# Designing a minibinder against ribosomal RNA large subunit methyltransferase H

The target is ribosomal RNA large subunit methyltransferase H from Polynucleobacter asymbioticus, an enzyme that methylates ribosomal RNA. The site is a surface of helices and neighboring loops.

Target sequence: MRLTIVSVGHKMPDWVATATHDYIKRMPADCSIEIKEIKPDLTPAKEAVKIAAAIPKGSRVIALDERGKDQTTQHLATQLAGWRQEGFDITFLIGGADGLDPSLKTNAQAMWRLSSLTLPHAMARVLLVEQLYRAWTILQGHPYHRE

Starting binder, 94 residues: SIEVFSSKNFKLEYDPKTGRWKITSDLSEDQALRVARLFLYEFLGFKFLEGESEEKLDEMIKKFAEQVGESYEDLKERWEIHKNAFEKERKANQ

Predicted starting complex, target first:
């Protein structure tokens, strides 16, 4: 199972980039995370062309949007377990300042909300990666996160 | 008290006199804690760069864990990841 994060990027503080890579490094080979950064464009529609091209073939797409369904860490862990068992590859989409183009959200298999608030885009990436790591530790029975 | 992070529907505060944390939010508990942990690590990171002692930072983590009902050990592990990231940034700027 490969997890891909396609993110429209702005400049990140170095500590955000470093922490994100350290979380990714802790993930196992059969639940790997790769980040693909998309340069911001004038419109979400132009960004959508670049985002779509970056989605790995056969990957299931989850759009991250504030209007998406709330996902608890436990629900994310349950989803991760199912995807791993089925051998699905998953791609998460994080839009730029003006969000994701509607075409990407309409074509996605799901639309999720990891935070309903006003995070800088750089923080959205580290938040998602930390949440995927937490979900993985739940699957390994790690005492850190309890039900 | 110190305003660690604030937005329309979320606020994280720290009172250095009492050592207590305060989360004010319309979010679900899971979402509020998710955001609060992220800004906890950022706040600790800047305190670390300012020269705050490891012992004091550890005390702040312990108090947070106690107040929100989370494992101190797991928060500490995550803090070590963020601390190492802040330390690398400090060294790169020498």
């Amino acid at each position: 199972m490969r997890l891909t994060i396609v993110s429209v990027g702005h400049k990140m503080p170095d500590w955000v980039a470093t922490a994100t890579h350290d979380y990714i490094k802790r993930m196992p080979a059969d639940c790997s995370i790769e980040i693909k950064e998309i340069k911001p464009d004038l419109t979400p529609a132009k960004e959508a062309v670049k985002i779509a091209a970056a989605i790995p073939k056969g990957s299931r797409v989850i759009a991250l949007d504030e209007r998406g369904k709330d996902q608890t860490t436990q629900h994310l862990a349950t989803q991760l377990a199912g995807w791993r068992q089925e051998g699905f590859d998953i791609t998460f989409l994080i839009g730029g300042a003006d969000g994701l183009d509607p075409s990407l959200k309409t074509n996605a298999q799901a639309m999720w909300r990891l935070s309903s608030l006003t995070l800088p885009h750089a923080m959205a990436r580290v938040l998602l990666v930390e949440q995927l790591y937490r979900a993985w530790t739940i699957l390994q029975g790690h005492p850190y996160h309890r039900e | 008290s110190i305003e660690v992070f604030s937005s329309k529907n979320f606020k994280l505060e720290y009172d250095p006199k009492t050592g207590r944390w305060k989360i004010t939010s319309d979010l679900s508990e899971d979402q509020a804690l998710r955001v609060a942990r992220l800004f906890l690590y950022e706040f600790l990171g800047f305190k670390f760069l300012e020269g705050e002692s490891e012992e004091k930072l550890d005390e702040m983590i312990k108090k947070f864990a106690e107040q929100v009902g989370e494992s101190y050990e797991d928060l500490k592990e995550r803090w070590e990841i963020h601390k190492n990231a802040f330390e690398k940034e400090r060294k790169a700027n020498q």

All structures and outcomes here are computed, and none has been measured in an experiment. Each step makes one replacement in the parent, the best design so far, and is judged against it.

1. What happens when Ile81, in the binder's third helix, changes to Glu? The variant is inferior by the score. Ile81 rests against the target's Ala19, Tyr23 and Arg26, whereas with Glu the binder has no reliable predicted placement. A charge probably suits this largely nonpolar contact poorly, even with an arginine nearby.

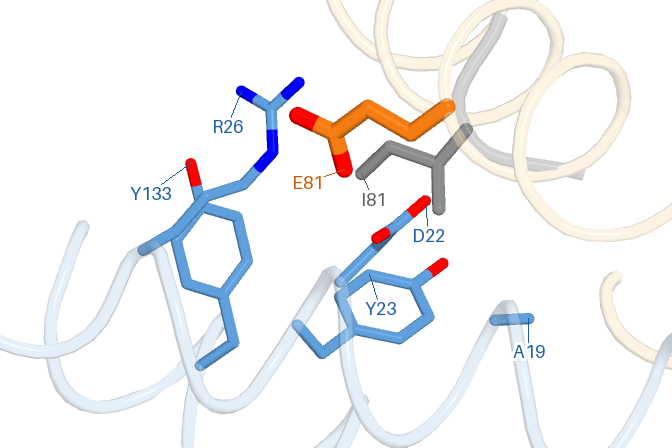
Ile81 to Glu, laid onto the parent's pose near Ala19, Tyr23 and Arg26, with the old side chain gray, the new one orange and target residues blue. These views use one predicted model apiece and draw its polar contacts as dashes; some don't hold up in repeat predictions, and the text doesn't count them.

2. How does Asn9 to Tyr, in a binder loop, fare? It is predicted to diminish binding. Asn9 only grazes the target's Leu117, yet the Tyr variant cannot be placed on the target with confidence. So faint a contact does not explain the result.

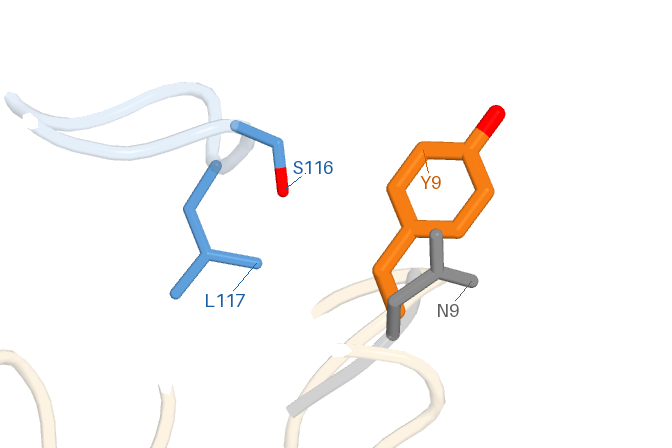
Asn9 to Tyr, with the target's Ser116 and Leu117.

3. What does Arg34 to Leu do in the binder's first helix? This variant is expected to be a weaker binder. Arg34 hydrogen bonds to the target's Gln131 and to the backbone of Gln71 and Leu114. Leucine cannot make those side-chain bonds, which may be why no dependable pose emerges.

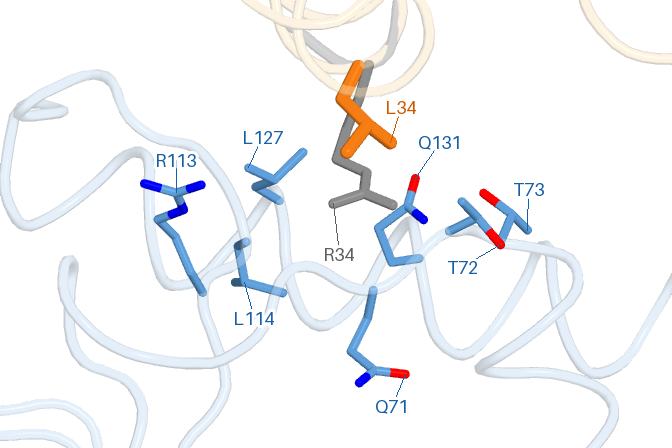
Arg34 to Leu, with the target's Gln71, Leu114 and Gln131.

4. What about Gln31 to Glu, one turn earlier in that helix? The replacement is predicted to boost binding, and the variant becomes the parent. Gln31 hydrogen bonds to the target's Asp70. Glu31 instead forms a salt bridge with Arg113 and hydrogen bonds to Ser115 and Ser116, while the binder's Arg34 gains a salt bridge with Asp70. These partners appear to outweigh the cost of bringing one acid close to another.

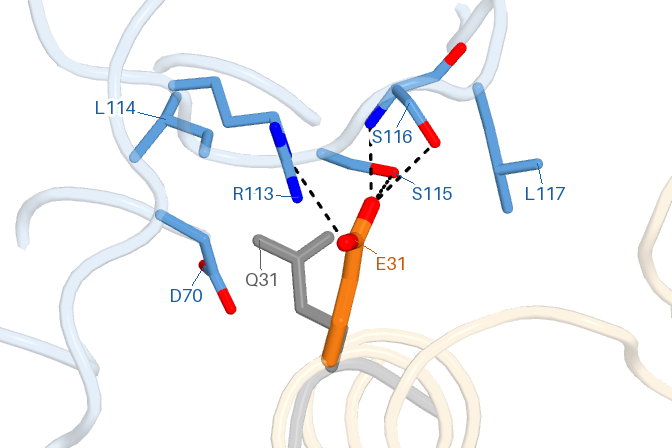
Gln31 to Glu, with the target's Asp70, Arg113, Ser115 and Ser116.

5. How does the first helix respond to Leu33 to Trp? The result is inferior by the score. Neither side chain touches the target consistently, but the binder's Arg34 loses its hydrogen bond to Gln131, and its Arg37 no longer leans on Arg134. The large ring may disturb its neighbors indirectly.

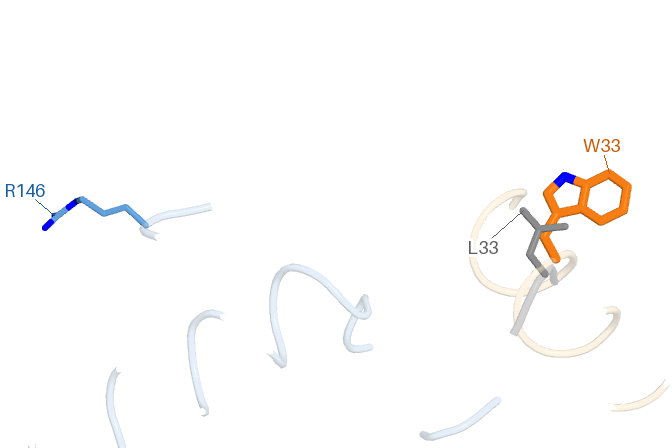
Leu33 to Trp, with the target's Arg146.

6. What follows from His82 to Tyr in the third helix? The variant is expected to be a stronger binder and takes over as parent. His82 touches and hydrogen bonds to the target's Tyr23, while Tyr82 lies against Trp15 and Ala19. The binder's Leu38 and Tyr41 also reach Trp15, and its Arg37 gains a salt bridge with Glu130. A few contacts elsewhere lapse, but fuller packing around Trp15 plausibly makes up for them.

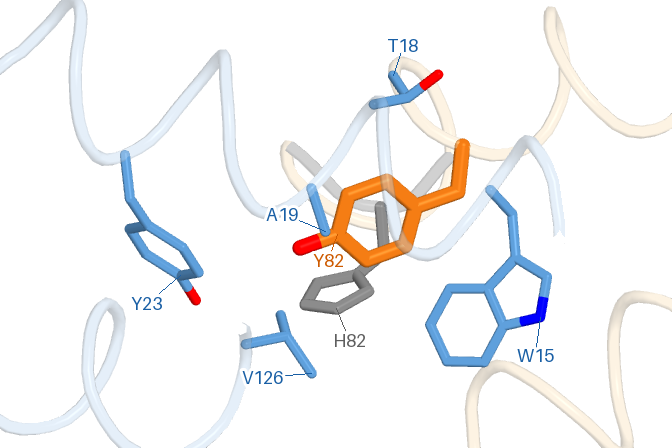
His82 to Tyr, with the target's Trp15, Ala19 and Tyr23.

7. Does Asp30 to Glu, in the first helix, make a difference? The two designs are about level by the score, so the parent stays. Both acids touch the target's Thr72 and hydrogen bond to Thr73. The longer Glu also reaches the target's Glu147, where added contact may be offset by repulsion.

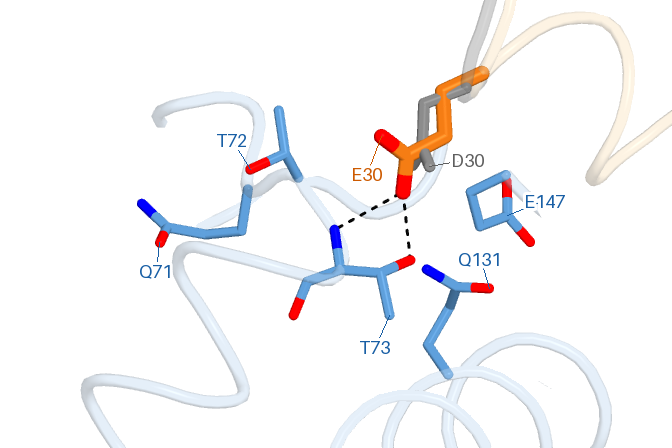
Asp30 to Glu, with the target's Thr72, Thr73 and Glu147.

8. What comes of Glu89 to Val, late in the third helix? It is predicted to boost binding and is carried forward. In the parent, Glu89 has no lasting contact with the target, whereas Val89 settles against Asp14 and Trp15. A small hydrophobic group likely suits this spot better than an acid near Asp14. The pose also shifts: the binder's Glu31 regains its salt bridge with Arg113 and its Asp30 leaves Thr72 and Thr73, so the gain may not be purely local.

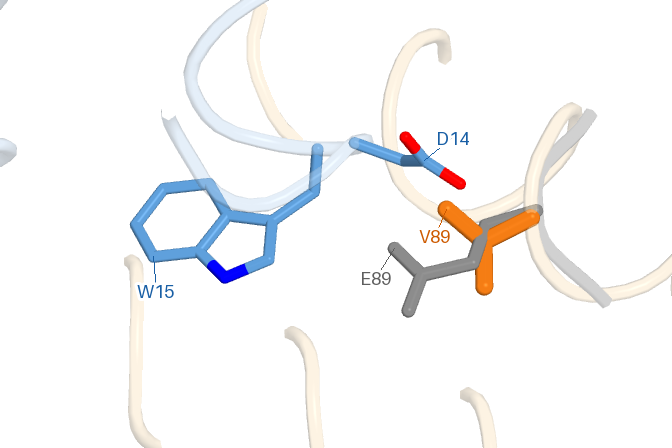
Glu89 to Val, with the old binder laid onto the new pose beside the target's Asp14 and Trp15.

9. And Glu42 to Val, in the first helix? This variant is expected to be a much weaker binder. Glu42 lies against both Trp15 and Met123 of the target, but Val keeps only Trp15. The shorter, branched side chain seems unable to span the two.

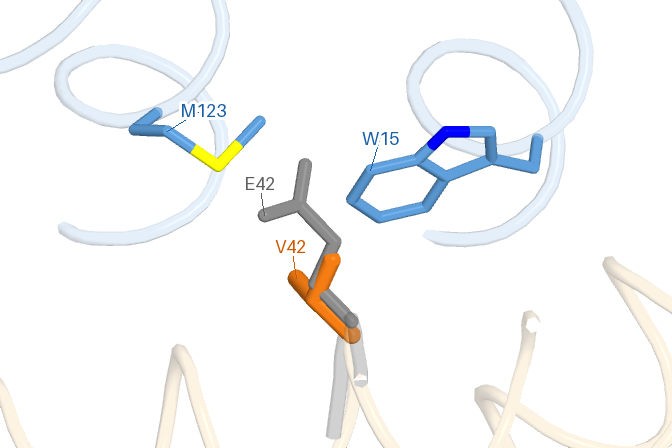
Glu42 to Val, with the target's Trp15 and Met123.

10. Does Leu49 to Ala, farther along that helix, matter? Predicted binding is essentially unchanged, and the parent is retained. Neither residue makes regular contact with the target. Several contacts elsewhere come and go, including a lost hydrogen bond from the binder's Tyr82 to Glu130, so one such change need not decide an outcome.

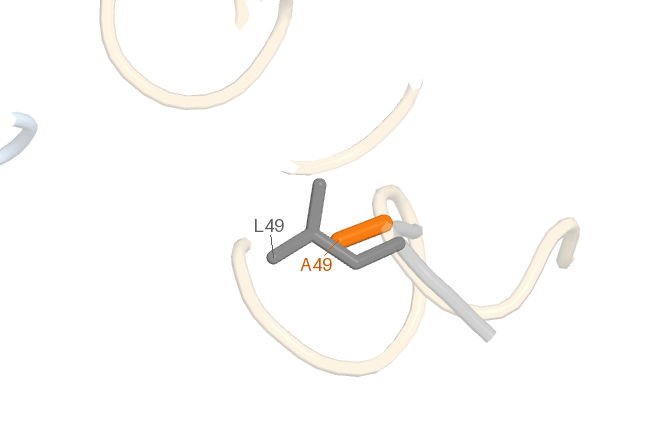
Leu49 to Ala, with no target residue close enough to draw.

11. Back in the middle of the first helix, how does Glu42 to Ala compare? It is far inferior by the score. Like Val, Ala keeps the target's Trp15 and loses Met123. Since Ala is unbranched and favors helices, branching cannot account for both results. Lost reach is a likelier cause, although both replacements also remove a charge.

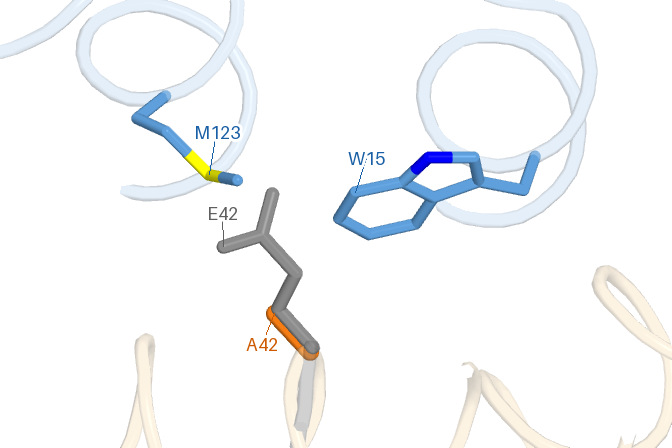
Glu42 to Ala, with the target's Trp15 and Met123.

12. What is the effect of Tyr82 to Phe, which removes a hydroxyl from the third helix? The replacement is predicted to diminish binding. In the current parent, Tyr82 touches the target's Trp15, Ala19 and Tyr23 and hydrogen bonds to Tyr23 and Glu130. Phe keeps the contacts with Trp15 and Tyr23 but loses Ala19 and both bonds. The position apparently rewards a large ring with a polar tip.

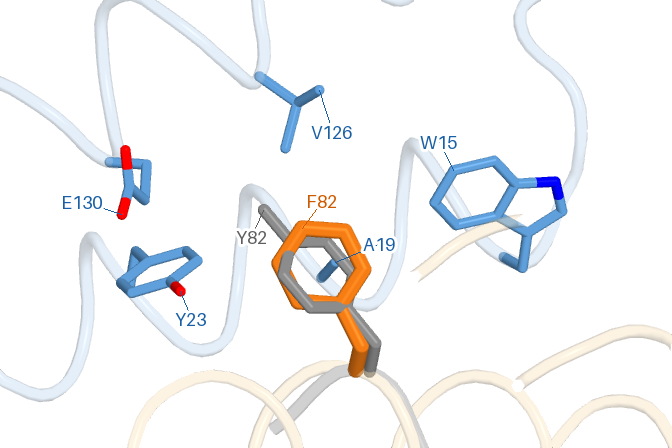
Tyr82 to Phe, with the target's Trp15, Ala19, Tyr23 and Glu130.

13. What if Phe86 to Tyr adds a hydroxyl one turn later? Predicted binding diminishes sharply. Either ring rests on the target's Trp15, so the direct contact does not explain the drop. Nearby, the binder's Tyr82 loses its packing with Tyr23 and its bond to Glu130, and its Ala85 loses Ala19. The hydroxyl may unsettle the fit of this helix.

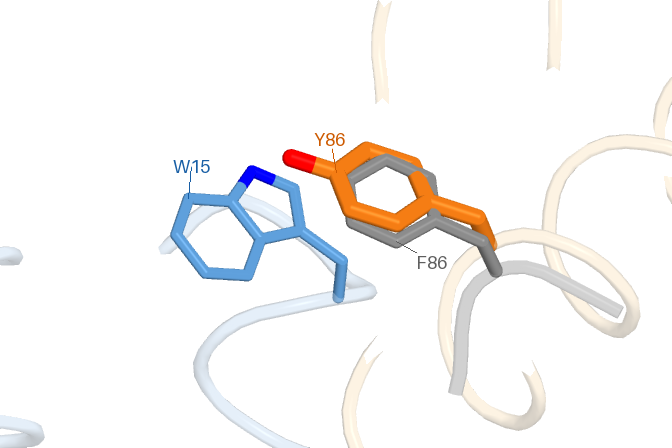
Phe86 to Tyr, with the target's Trp15.

14. Where does Val89 to Gly leave the design? It is expected to be a weaker binder. Val89 covers the target's Asp14 and Trp15, while Gly, with no side chain, holds on to neither. Glycine also tends to loosen helices. With step 8, this suggests that the valine's packing counts, beyond simply removing an acid.

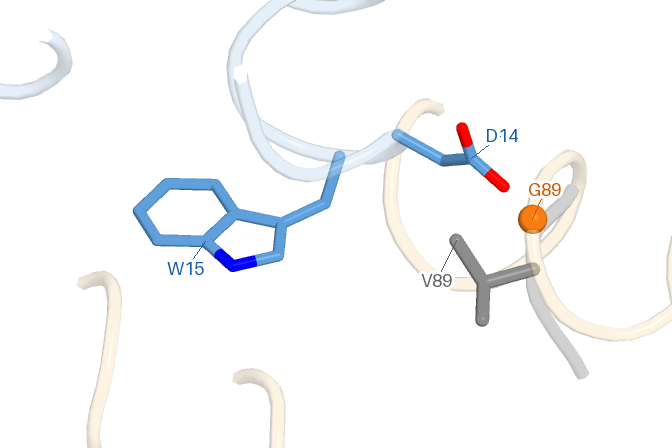
Val89 to Gly, with the target's Asp14 and Trp15.

15. How does Arg78 to His play out in the third helix? The variant is superior by the score and becomes the parent. Arg78 hydrogen bonds to the backbone of the target's Arg146 and Glu147, but it also presses its positive charge against Arg134. His78 gives up those bonds, nestles against Tyr23, Tyr133 and Arg134, and hydrogen bonds to Tyr23. A compact, mostly neutral ring probably eases the repulsion while fitting the aromatic surroundings.

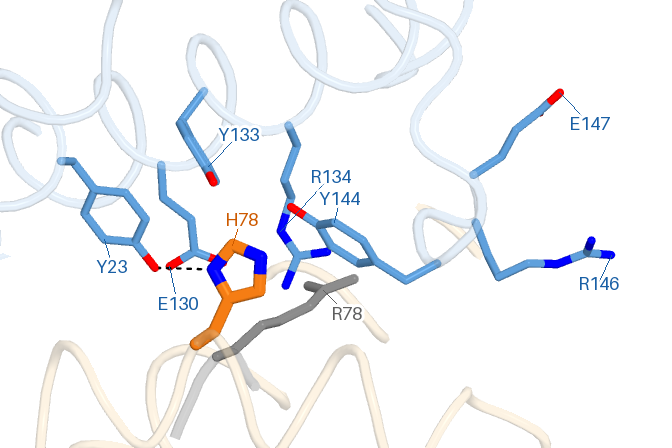
Arg78 to His, with the target's Tyr23, Tyr133, Arg134, Arg146 and Glu147.

16. What does a larger ring, His78 to Trp, do there? It is predicted to diminish binding. Trp touches the same target residues plus Glu130, but lacks the histidine's hydrogen bond to Tyr23. The binder's Asp74 also loses its salt bridge with Arg134, and its Glu77 loses a hydrogen bond to Tyr133. The extra bulk seems to displace useful polar contacts.

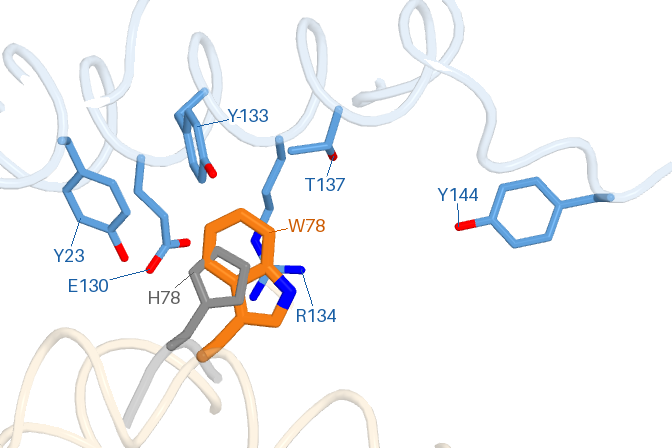
His78 to Trp, with the target's Tyr23, Glu130, Tyr133 and Arg134.

17. What results from Ala85 to Arg in the same helix? The variant is far inferior by the score. Ala85 sits against the target's Trp15, Thr18 and Ala19. Arg gains a salt bridge with Asp14 but loses Ala19, while the binder's Val89 leaves Asp14, its Glu42 leaves Met123 and its Tyr82 loses the bond to Glu130. The long side chain probably crowds a closely fitted patch.

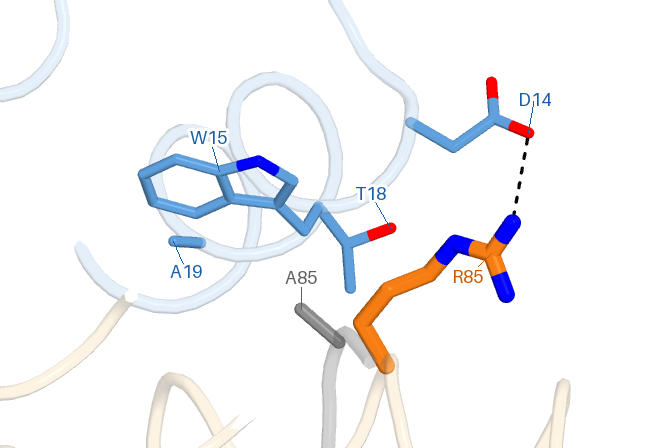
Ala85 to Arg, with the target's Asp14, Trp15, Thr18 and Ala19.

The best design overall comes from step 15 and carries Gln31 to Glu, His82 to Tyr, Glu89 to Val and Arg78 to His. It is far superior to the start by the score, and its interface is predicted with confidence.

Final binder: SIEVFSSKNFKLEYDPKTGRWKITSDLSEDEALRVARLFLYEFLGFKFLEGESEEKLDEMIKKFAEQVGESYEDLKEHWEIYKNAFEKVRKANQ

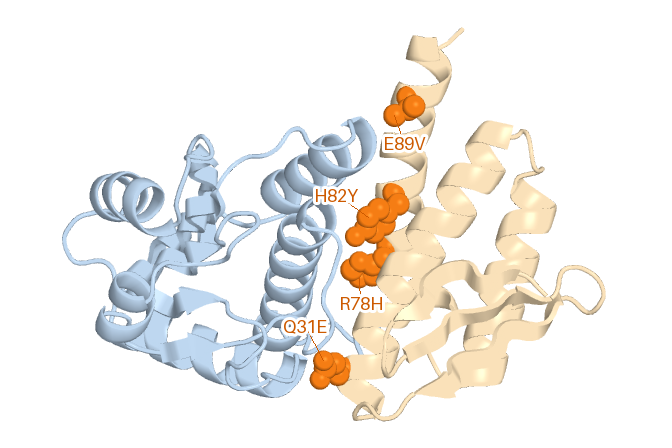
The whole final complex, with the target pale blue, the binder pale orange and the side chains that differ from the start as orange spheres.

What does this target want from a binder? The predictions favor close packing around the target's Trp15, Ala19 and Tyr23, supplied mainly by the binder's third helix. That means a compact polar ring at 78, hydrophobic Ile at 81, Tyr with its hydroxyl at 82, small Ala at 85, Phe at 86 and a modest hydrophobic group such as Val at 89.

In the binder's first helix, they favor Glu31 facing the target's Arg113, Ser115 and Ser116, and Arg34 bonding to Asp70 and the loop backbone. Glu42 is preferred to shorter side chains, apparently because it reaches both Trp15 and Met123. The binder's Phe10, Leu27, Val35, Leu38 and Phe39 add nonpolar contact across the target's Leu117 to Met123 stretch, though none was varied. Binder position 30 accepts either acid, and 49 tolerates Ala.

The predictions argue against an acid at binder position 81, Leu at 34, a short side chain at 42, a hydroxyl at 86, and Gly or Glu at 89. They also disfavor Arg at 78, beside the target's Arg134, and added bulk at 9, 33, 78 or 85, even when it brings a new contact or salt bridge.